# Fitting a helical minibinder to a bacterial heavy-metal-associated domain

The surface covered by the binder centres on a loop and the helix that follows it, where two cysteines flank a proline and a phenylalanine. It extends along that helix and across to a neighbouring strand. The target is a bacterial heavy-metal-associated domain-containing protein, and the binder has 79 residues arranged in three helices.

Target sequence: MVLTPAIAAAAPTVYEVRVDGLACPFCAYGIEKSLSAVEGVKKVEVDIASGLVTVTTADGASIGEPAIRQAVKDAGFAVRSIKTSNP

Starting binder: SPSEEEIGKKAREIAADYQEEAEKILKEKGKTEEGKREIRKLFEKYKKLMEEVLKDLPEDKRKEILERSEEYLEKFLAQ

All structures and effects on binding here are computed, not measured. Each trial mutates the running best and is compared with it.

## Around the target's proline and phenylalanine

Trial 1. Binder Tyr18, in helix 1, rests against target Cys24, Pro25 and Phe26. What does Tyr18His do?

Prediction: The design is predicted to bind far better and becomes the running best. His18 keeps Cys24 and Phe26 but leaves Pro25. Binder Gln19 gains a hydrogen bond to the Cys24 backbone and reaches target Phe77, while binder Tyr46 loses Phe26. The smaller ring may let helix 1 settle against the target's loop.

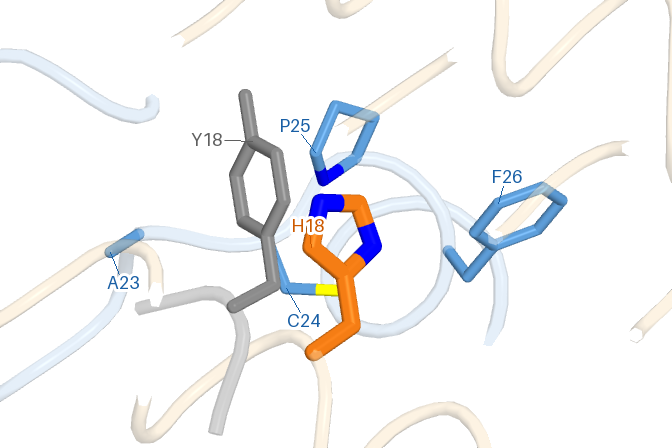
Tyr18His beside Ala23, Cys24, Pro25 and Phe26, with the old side chain gray, the new one orange and target residues blue. Throughout, dashed lines are the polar contacts of just the one model drawn; the description keeps to bonds found in a majority of the models.

Trial 2. Binder Leu73, in helix 3, touches target Pro25. How does Leu73Asn fare?

Prediction: Predicted binding is about the same, and Leu73 stays. Asparagine also meets Pro25, suggesting that this contact does not require a hydrophobic side chain.

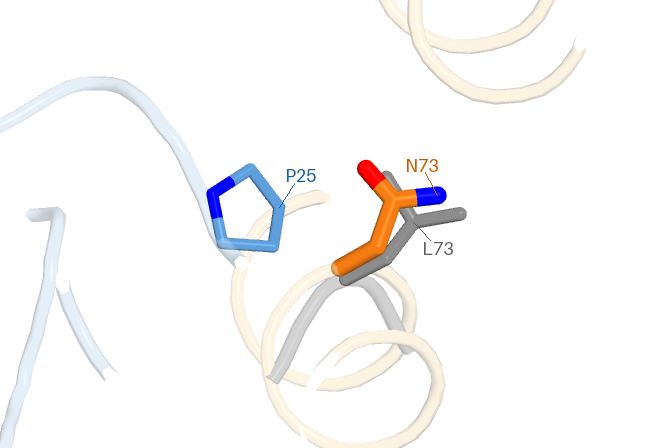
Leu73Asn beside target Pro25.

Trial 3. Binder Ala15 grazes target Cys24, Phe26 and Cys27, binder Ala22 touches Ala23, and binder Phe76 covers Ile48 and Ala49. What follows from Ala15Met, Ala22Trp and Phe76Val together?

Prediction: The combination is expected to hurt greatly and is dropped. Met15 packs against Phe26 and Cys27, Trp22 spreads over Ala23, Cys24 and Pro25, and Val76 retains only Ile48. Crowding at the loop or thinner cover near Ala49 could be responsible, but the mutations cannot be judged separately.

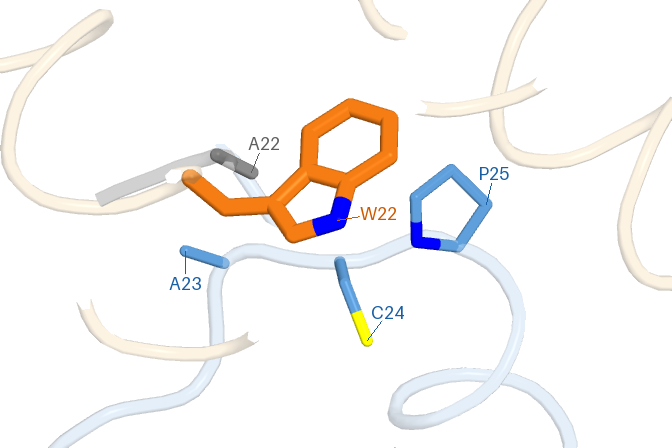
Ala22Trp beside target Ala23, Cys24 and Pro25.

## Helix 3 and the binder's tail

Trial 4. Binder Tyr72 lies across target Pro25, Ala28, Tyr29 and Val46 and hydrogen bonds to Glu32. What happens with Tyr72Met?

Prediction: Predicted binding is far weaker, so tyrosine stays. The variant has no reliably modelled placement on the target. A flexible chain without a hydroxyl probably cannot reproduce the ring's fit and polar contact.

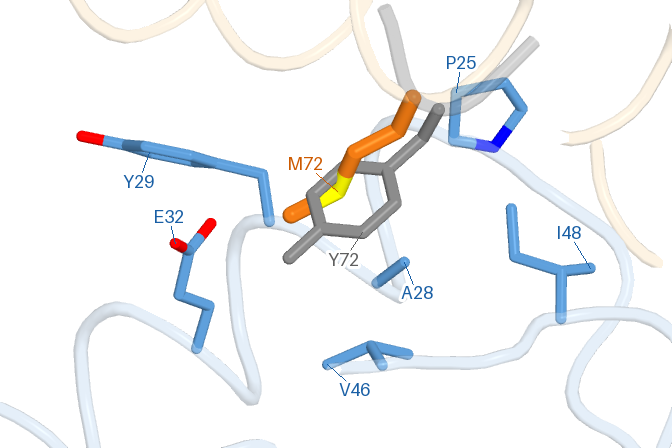
Tyr72Met with target Pro25, Ala28, Tyr29, Glu32, Val46 and Ile48.

Trial 5. The binder's last residue, Gln79, hydrogen bonds to target Asp47. What is the effect of Gln79Leu?

Prediction: This mutation is expected to hurt badly and is not kept. Leucine only brushes Asp47 and Ala49. Its side chain cannot donate a hydrogen bond, which likely makes it a poor neighbour for a carboxylate.

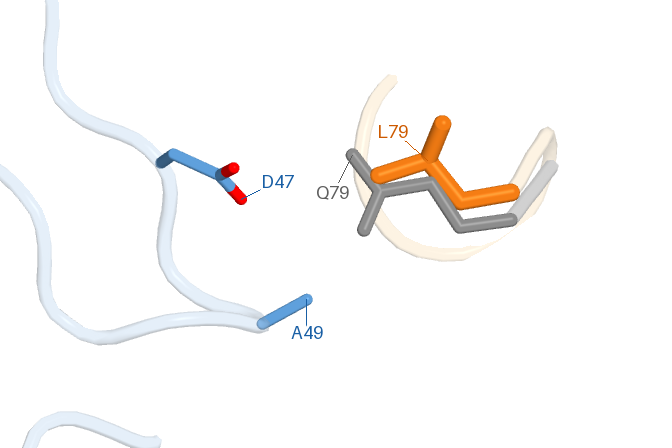
Gln79Leu near target Asp47 and Ala49.

## Helices 1 and 2

Trial 6. Binder Met50, in helix 2, sits against target Phe26. How does Met50Ile compare?

Prediction: The variant is predicted to bind worse, and Met50 remains. Isoleucine still touches Phe26, but binder Leu66 no longer does. A shorter, branched side chain may reshape the pocket around the ring.

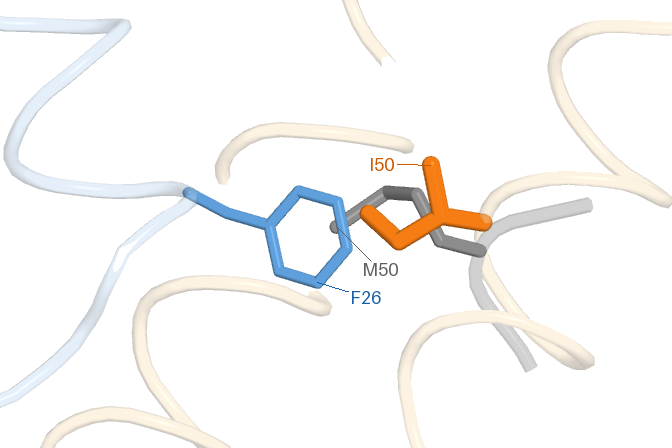
Met50Ile beside target Phe26.

Trial 7. Binder Glu23 touches target Gly21, binder Phe43 meets Pro25 and Phe26, and Met50 also meets Phe26. What do Glu23Lys, Phe43Val and Met50Asn do together?

Prediction: Predicted binding weakens sharply, and none is carried forward. No dependable arrangement of the complex emerges. Stripping hydrophobic cover from Phe26 is a plausible cause, although the charge reversal may contribute.

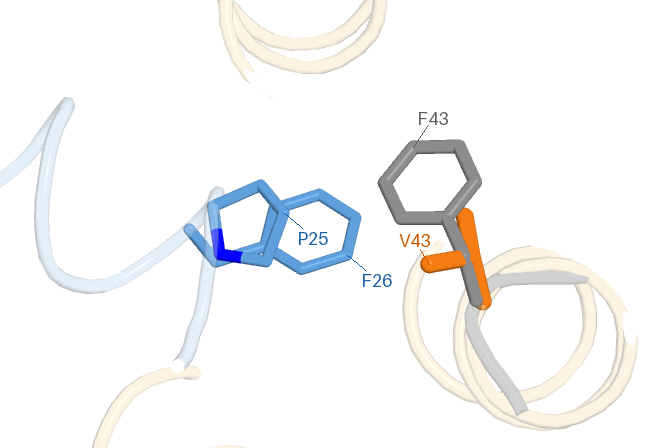
Phe43Val, laid onto the earlier design's pose, with target Pro25 and Phe26.

Trial 8. Binder Arg12 has no steady target contact. Gln19 hydrogen bonds to the backbone of target Gly21, Ala23 and Cys24 and touches Leu22, Ala23, Cys24 and Phe77, while Phe76 covers Ile48 and Ala49. What comes of Arg12Met, Gln19Asn and Phe76Leu?

Prediction: The design is predicted to bind better, and all three mutations enter the running best. Met12 reaches target Ala75. Asn19 preserves the backbone hydrogen bonds and trades Leu22 for Cys27, and Leu76 keeps both of phenylalanine's partners. Added hydrophobic contact or a snugger amide could explain the gain, but neither is tested alone.

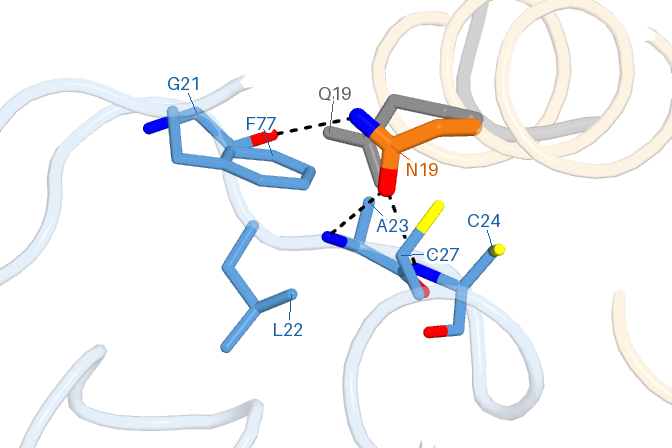
Gln19Asn with target Gly21, Leu22, Ala23, Cys24, Cys27 and Phe77.

## Either side of the target's Pro25

Trial 9. Binder Tyr72 spans target Pro25, Ala28, Tyr29, Glu32 and Val46, hydrogen bonding to Glu32. What does Tyr72Leu do?

Prediction: Predicted binding is weaker, and the mutation is set aside. Leucine loses Val46 and the hydrogen bond, probably because it is shorter and nonpolar. A new salt bridge between binder Glu64 and target Lys33 does not appear to compensate.

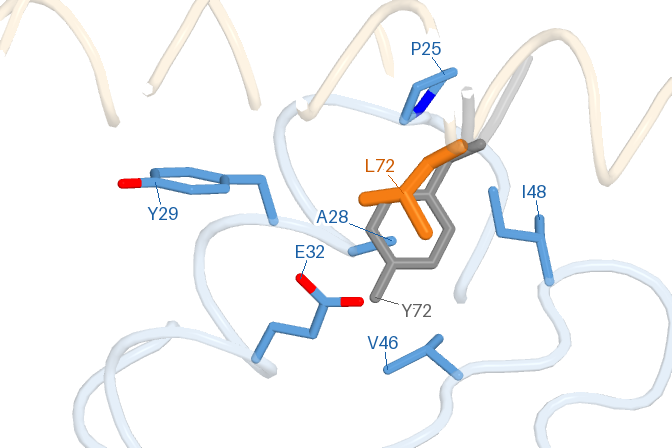
Tyr72Leu with target Pro25, Ala28, Tyr29, Glu32, Val46 and Ile48.

Trial 10. Binder Ala22 touches target Ala23, Phe43 meets Pro25 and Phe26, and Tyr72 reaches from Pro25 to Glu32 and Val46. How do Ala22Lys, Phe43Leu and Tyr72Arg fare together?

Prediction: This design is predicted to bind much worse and is discarded. Its position on the target is uncertain, so new contacts cannot be read. Losing both aromatic rings beside Pro25 may matter, as may the long lysine by the loop.

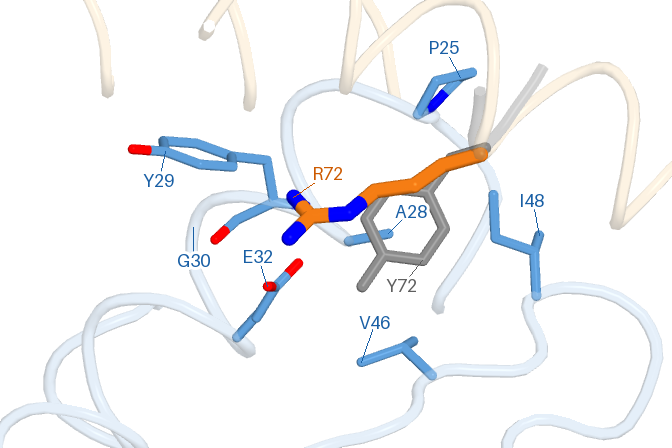
Tyr72Arg, laid onto the earlier design's pose, with target Pro25, Ala28, Tyr29, Glu32 and Val46.

Trial 11. Binder Ile39, in helix 2, makes no steady contact with the target. What happens with Ile39Tyr?

Prediction: The mutation is expected to help and joins the running best. Tyr39 packs against Pro25 and hydrogen bonds to the Ala23 backbone, so its length and hydroxyl likely bridge a gap that isoleucine leaves open. Binder Ala22 also gains Cys24 and binder Ile65 gains Phe26, though Leu76 loses Ala49.

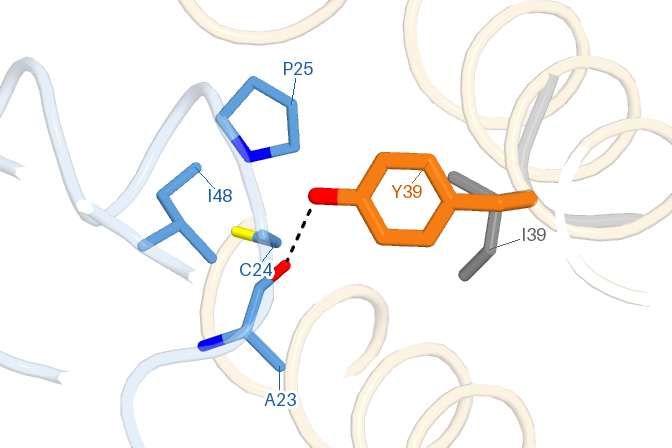
Ile39Tyr with target Ala23, Cys24, Pro25 and Ile48.

Trial 12. Binder Glu23, in helix 1, lies against target Gly21. What is the effect of Glu23Arg?

Prediction: No clear change in binding is predicted, so Glu23 stays. Arginine touches Gly21 and Ala23, and the Glu64 salt bridge to target Lys33 appears. With no charged partner in contact, the charge at position 23 seems to matter little.

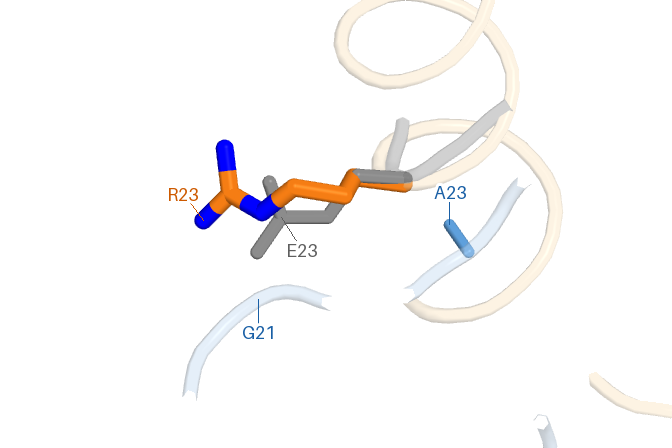
Glu23Arg beside target Gly21 and Ala23.

Trial 13. Binder Tyr72 still contacts target Pro25, Ala28, Tyr29 and Val46 and hydrogen bonds to Glu32. How does Tyr72Ile compare?

Prediction: Much weaker binding is predicted, and tyrosine is retained. Isoleucine reaches neither Glu32 nor Val46, and binder Gln79 loses its hydrogen bond to Asp47. The Glu64 salt bridge forms and Leu76 regains Ala49, but the short, branched side chain probably fills the site poorly.

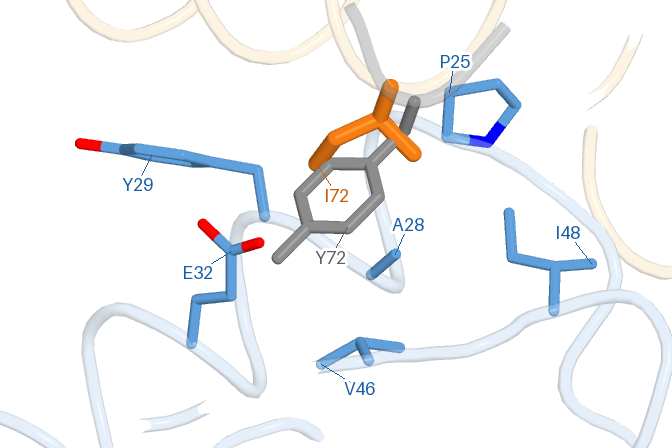
Tyr72Ile with target Pro25, Ala28, Tyr29, Glu32, Val46 and Ile48.

Trial 14. Starting from the same binder tyrosine and the same contacts, what does Tyr72Trp do?

Prediction: The variant is predicted to bind far worse and is not adopted. Yet tryptophan keeps all of tyrosine's partners, including the Glu32 hydrogen bond, and the Glu64 salt bridge forms. The contacts do not explain the result. The site may favor tyrosine's particular size and geometry.

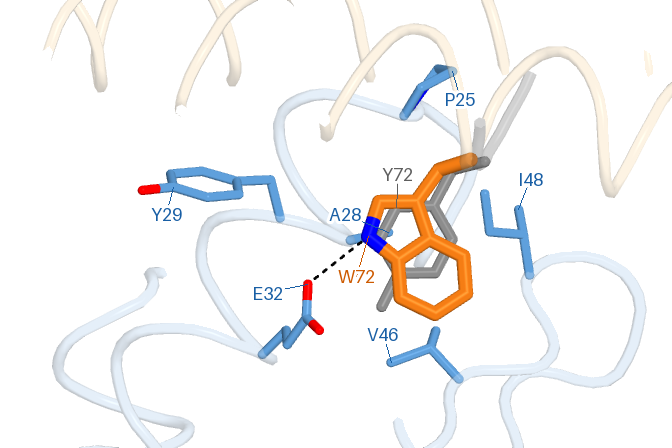
Tyr72Trp with target Pro25, Ala28, Tyr29, Glu32, Val46 and Ile48.

## The target's loop and Phe26

Trial 15. Binder Ala22 sits against target Ala23 and Cys24. What follows from Ala22Val?

Prediction: It is expected to hurt greatly, so alanine remains. Valine keeps both partners and the Glu64 salt bridge appears, but binder Leu26 loses Ala23, Ile65 loses Phe26 and Gln79 loses its bond to Asp47. Extra bulk may nudge the binder out of place, consistent with the combinations containing tryptophan or lysine here.

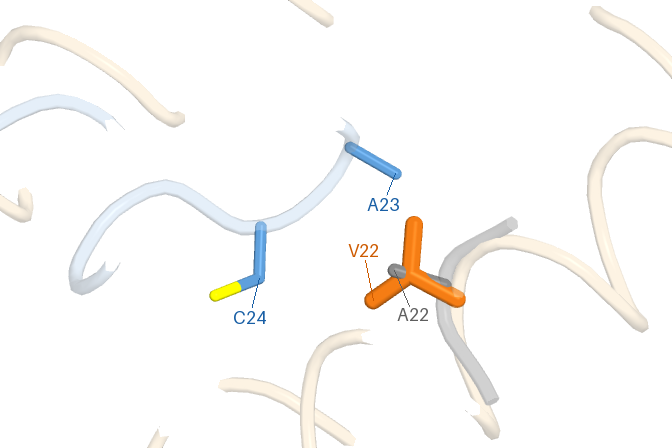
Ala22Val beside target Ala23 and Cys24.

Trial 16. Binder Glu23 touches target Gly21. How does Glu23Ala fare?

Prediction: Predicted binding is essentially unchanged, and the running best stands. Alanine merely skims target Ala23. Together with the arginine result, this suggests that the side chain contributes little.

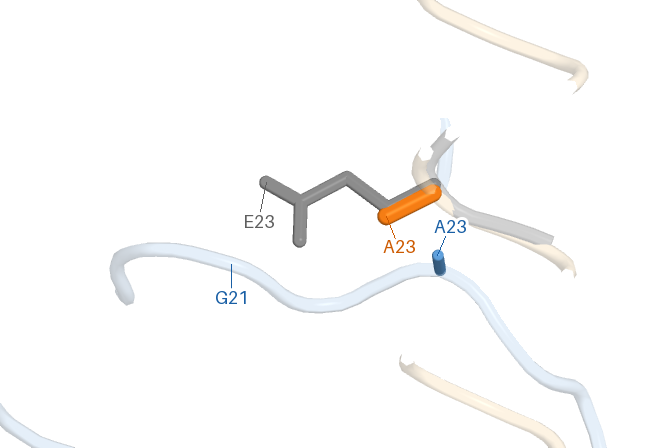
Glu23Ala near target Gly21 and Ala23.

Trial 17. Binder Leu66, in helix 3, packs against target Phe26. What happens with Leu66Met?

Prediction: The mutation is expected to make little difference, and Leu66 stays. Methionine also meets Phe26, presumably offering a similar hydrophobic surface.

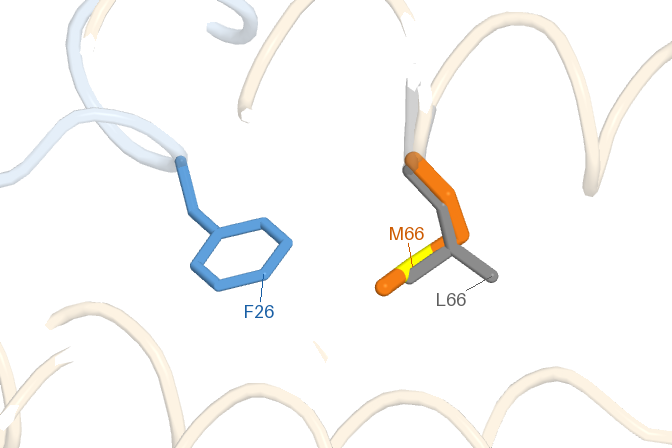
Leu66Met beside target Phe26.

## The whole interface

The best design comes from trial 11 and carries Arg12Met, Tyr18His, Gln19Asn, Ile39Tyr and Phe76Leu. It is predicted to bind far better than the starting design, with a confidently modelled interface.

Final binder: SPSEEEIGKKAMEIAADHNEEAEKILKEKGKTEEGKREYRKLFEKYKKLMEEVLKDLPEDKRKEILERSEEYLEKLLAQ

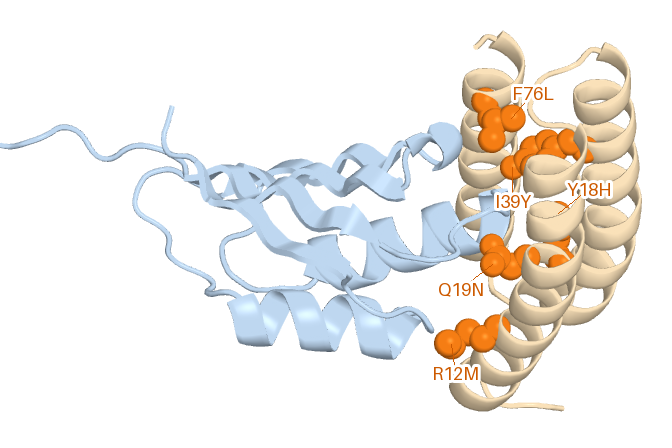
The final complex, with the target pale blue, the binder pale orange and side chains that differ from the start as orange spheres.

At the target's loop, the predictions favor a close fit and hydrogen bonds to the backbone. These come from an amide at binder position 19 and tyrosine at 39, supported by histidine rather than tyrosine at 18 and a small alanine at 22.

Around target Pro25 and Phe26, they favor hydrophobic cover from binder Phe43, Met50, Ile65 and leucine or methionine at 66. Tyrosine is preferred at binder position 72, where it packs from Pro25 to Val46 and hydrogen bonds to Glu32. At the edges, binder Gln79 supplies a polar partner for Asp47, and Met12 and Leu76 add hydrophobic contacts whose separate value is unknown.

Binder positions 23 and 73 tolerate the single mutations tried. The predictions argue against added bulk at 22, isoleucine at 50, leucine at 79 and replacing Tyr72, even with another aromatic residue that keeps its contacts.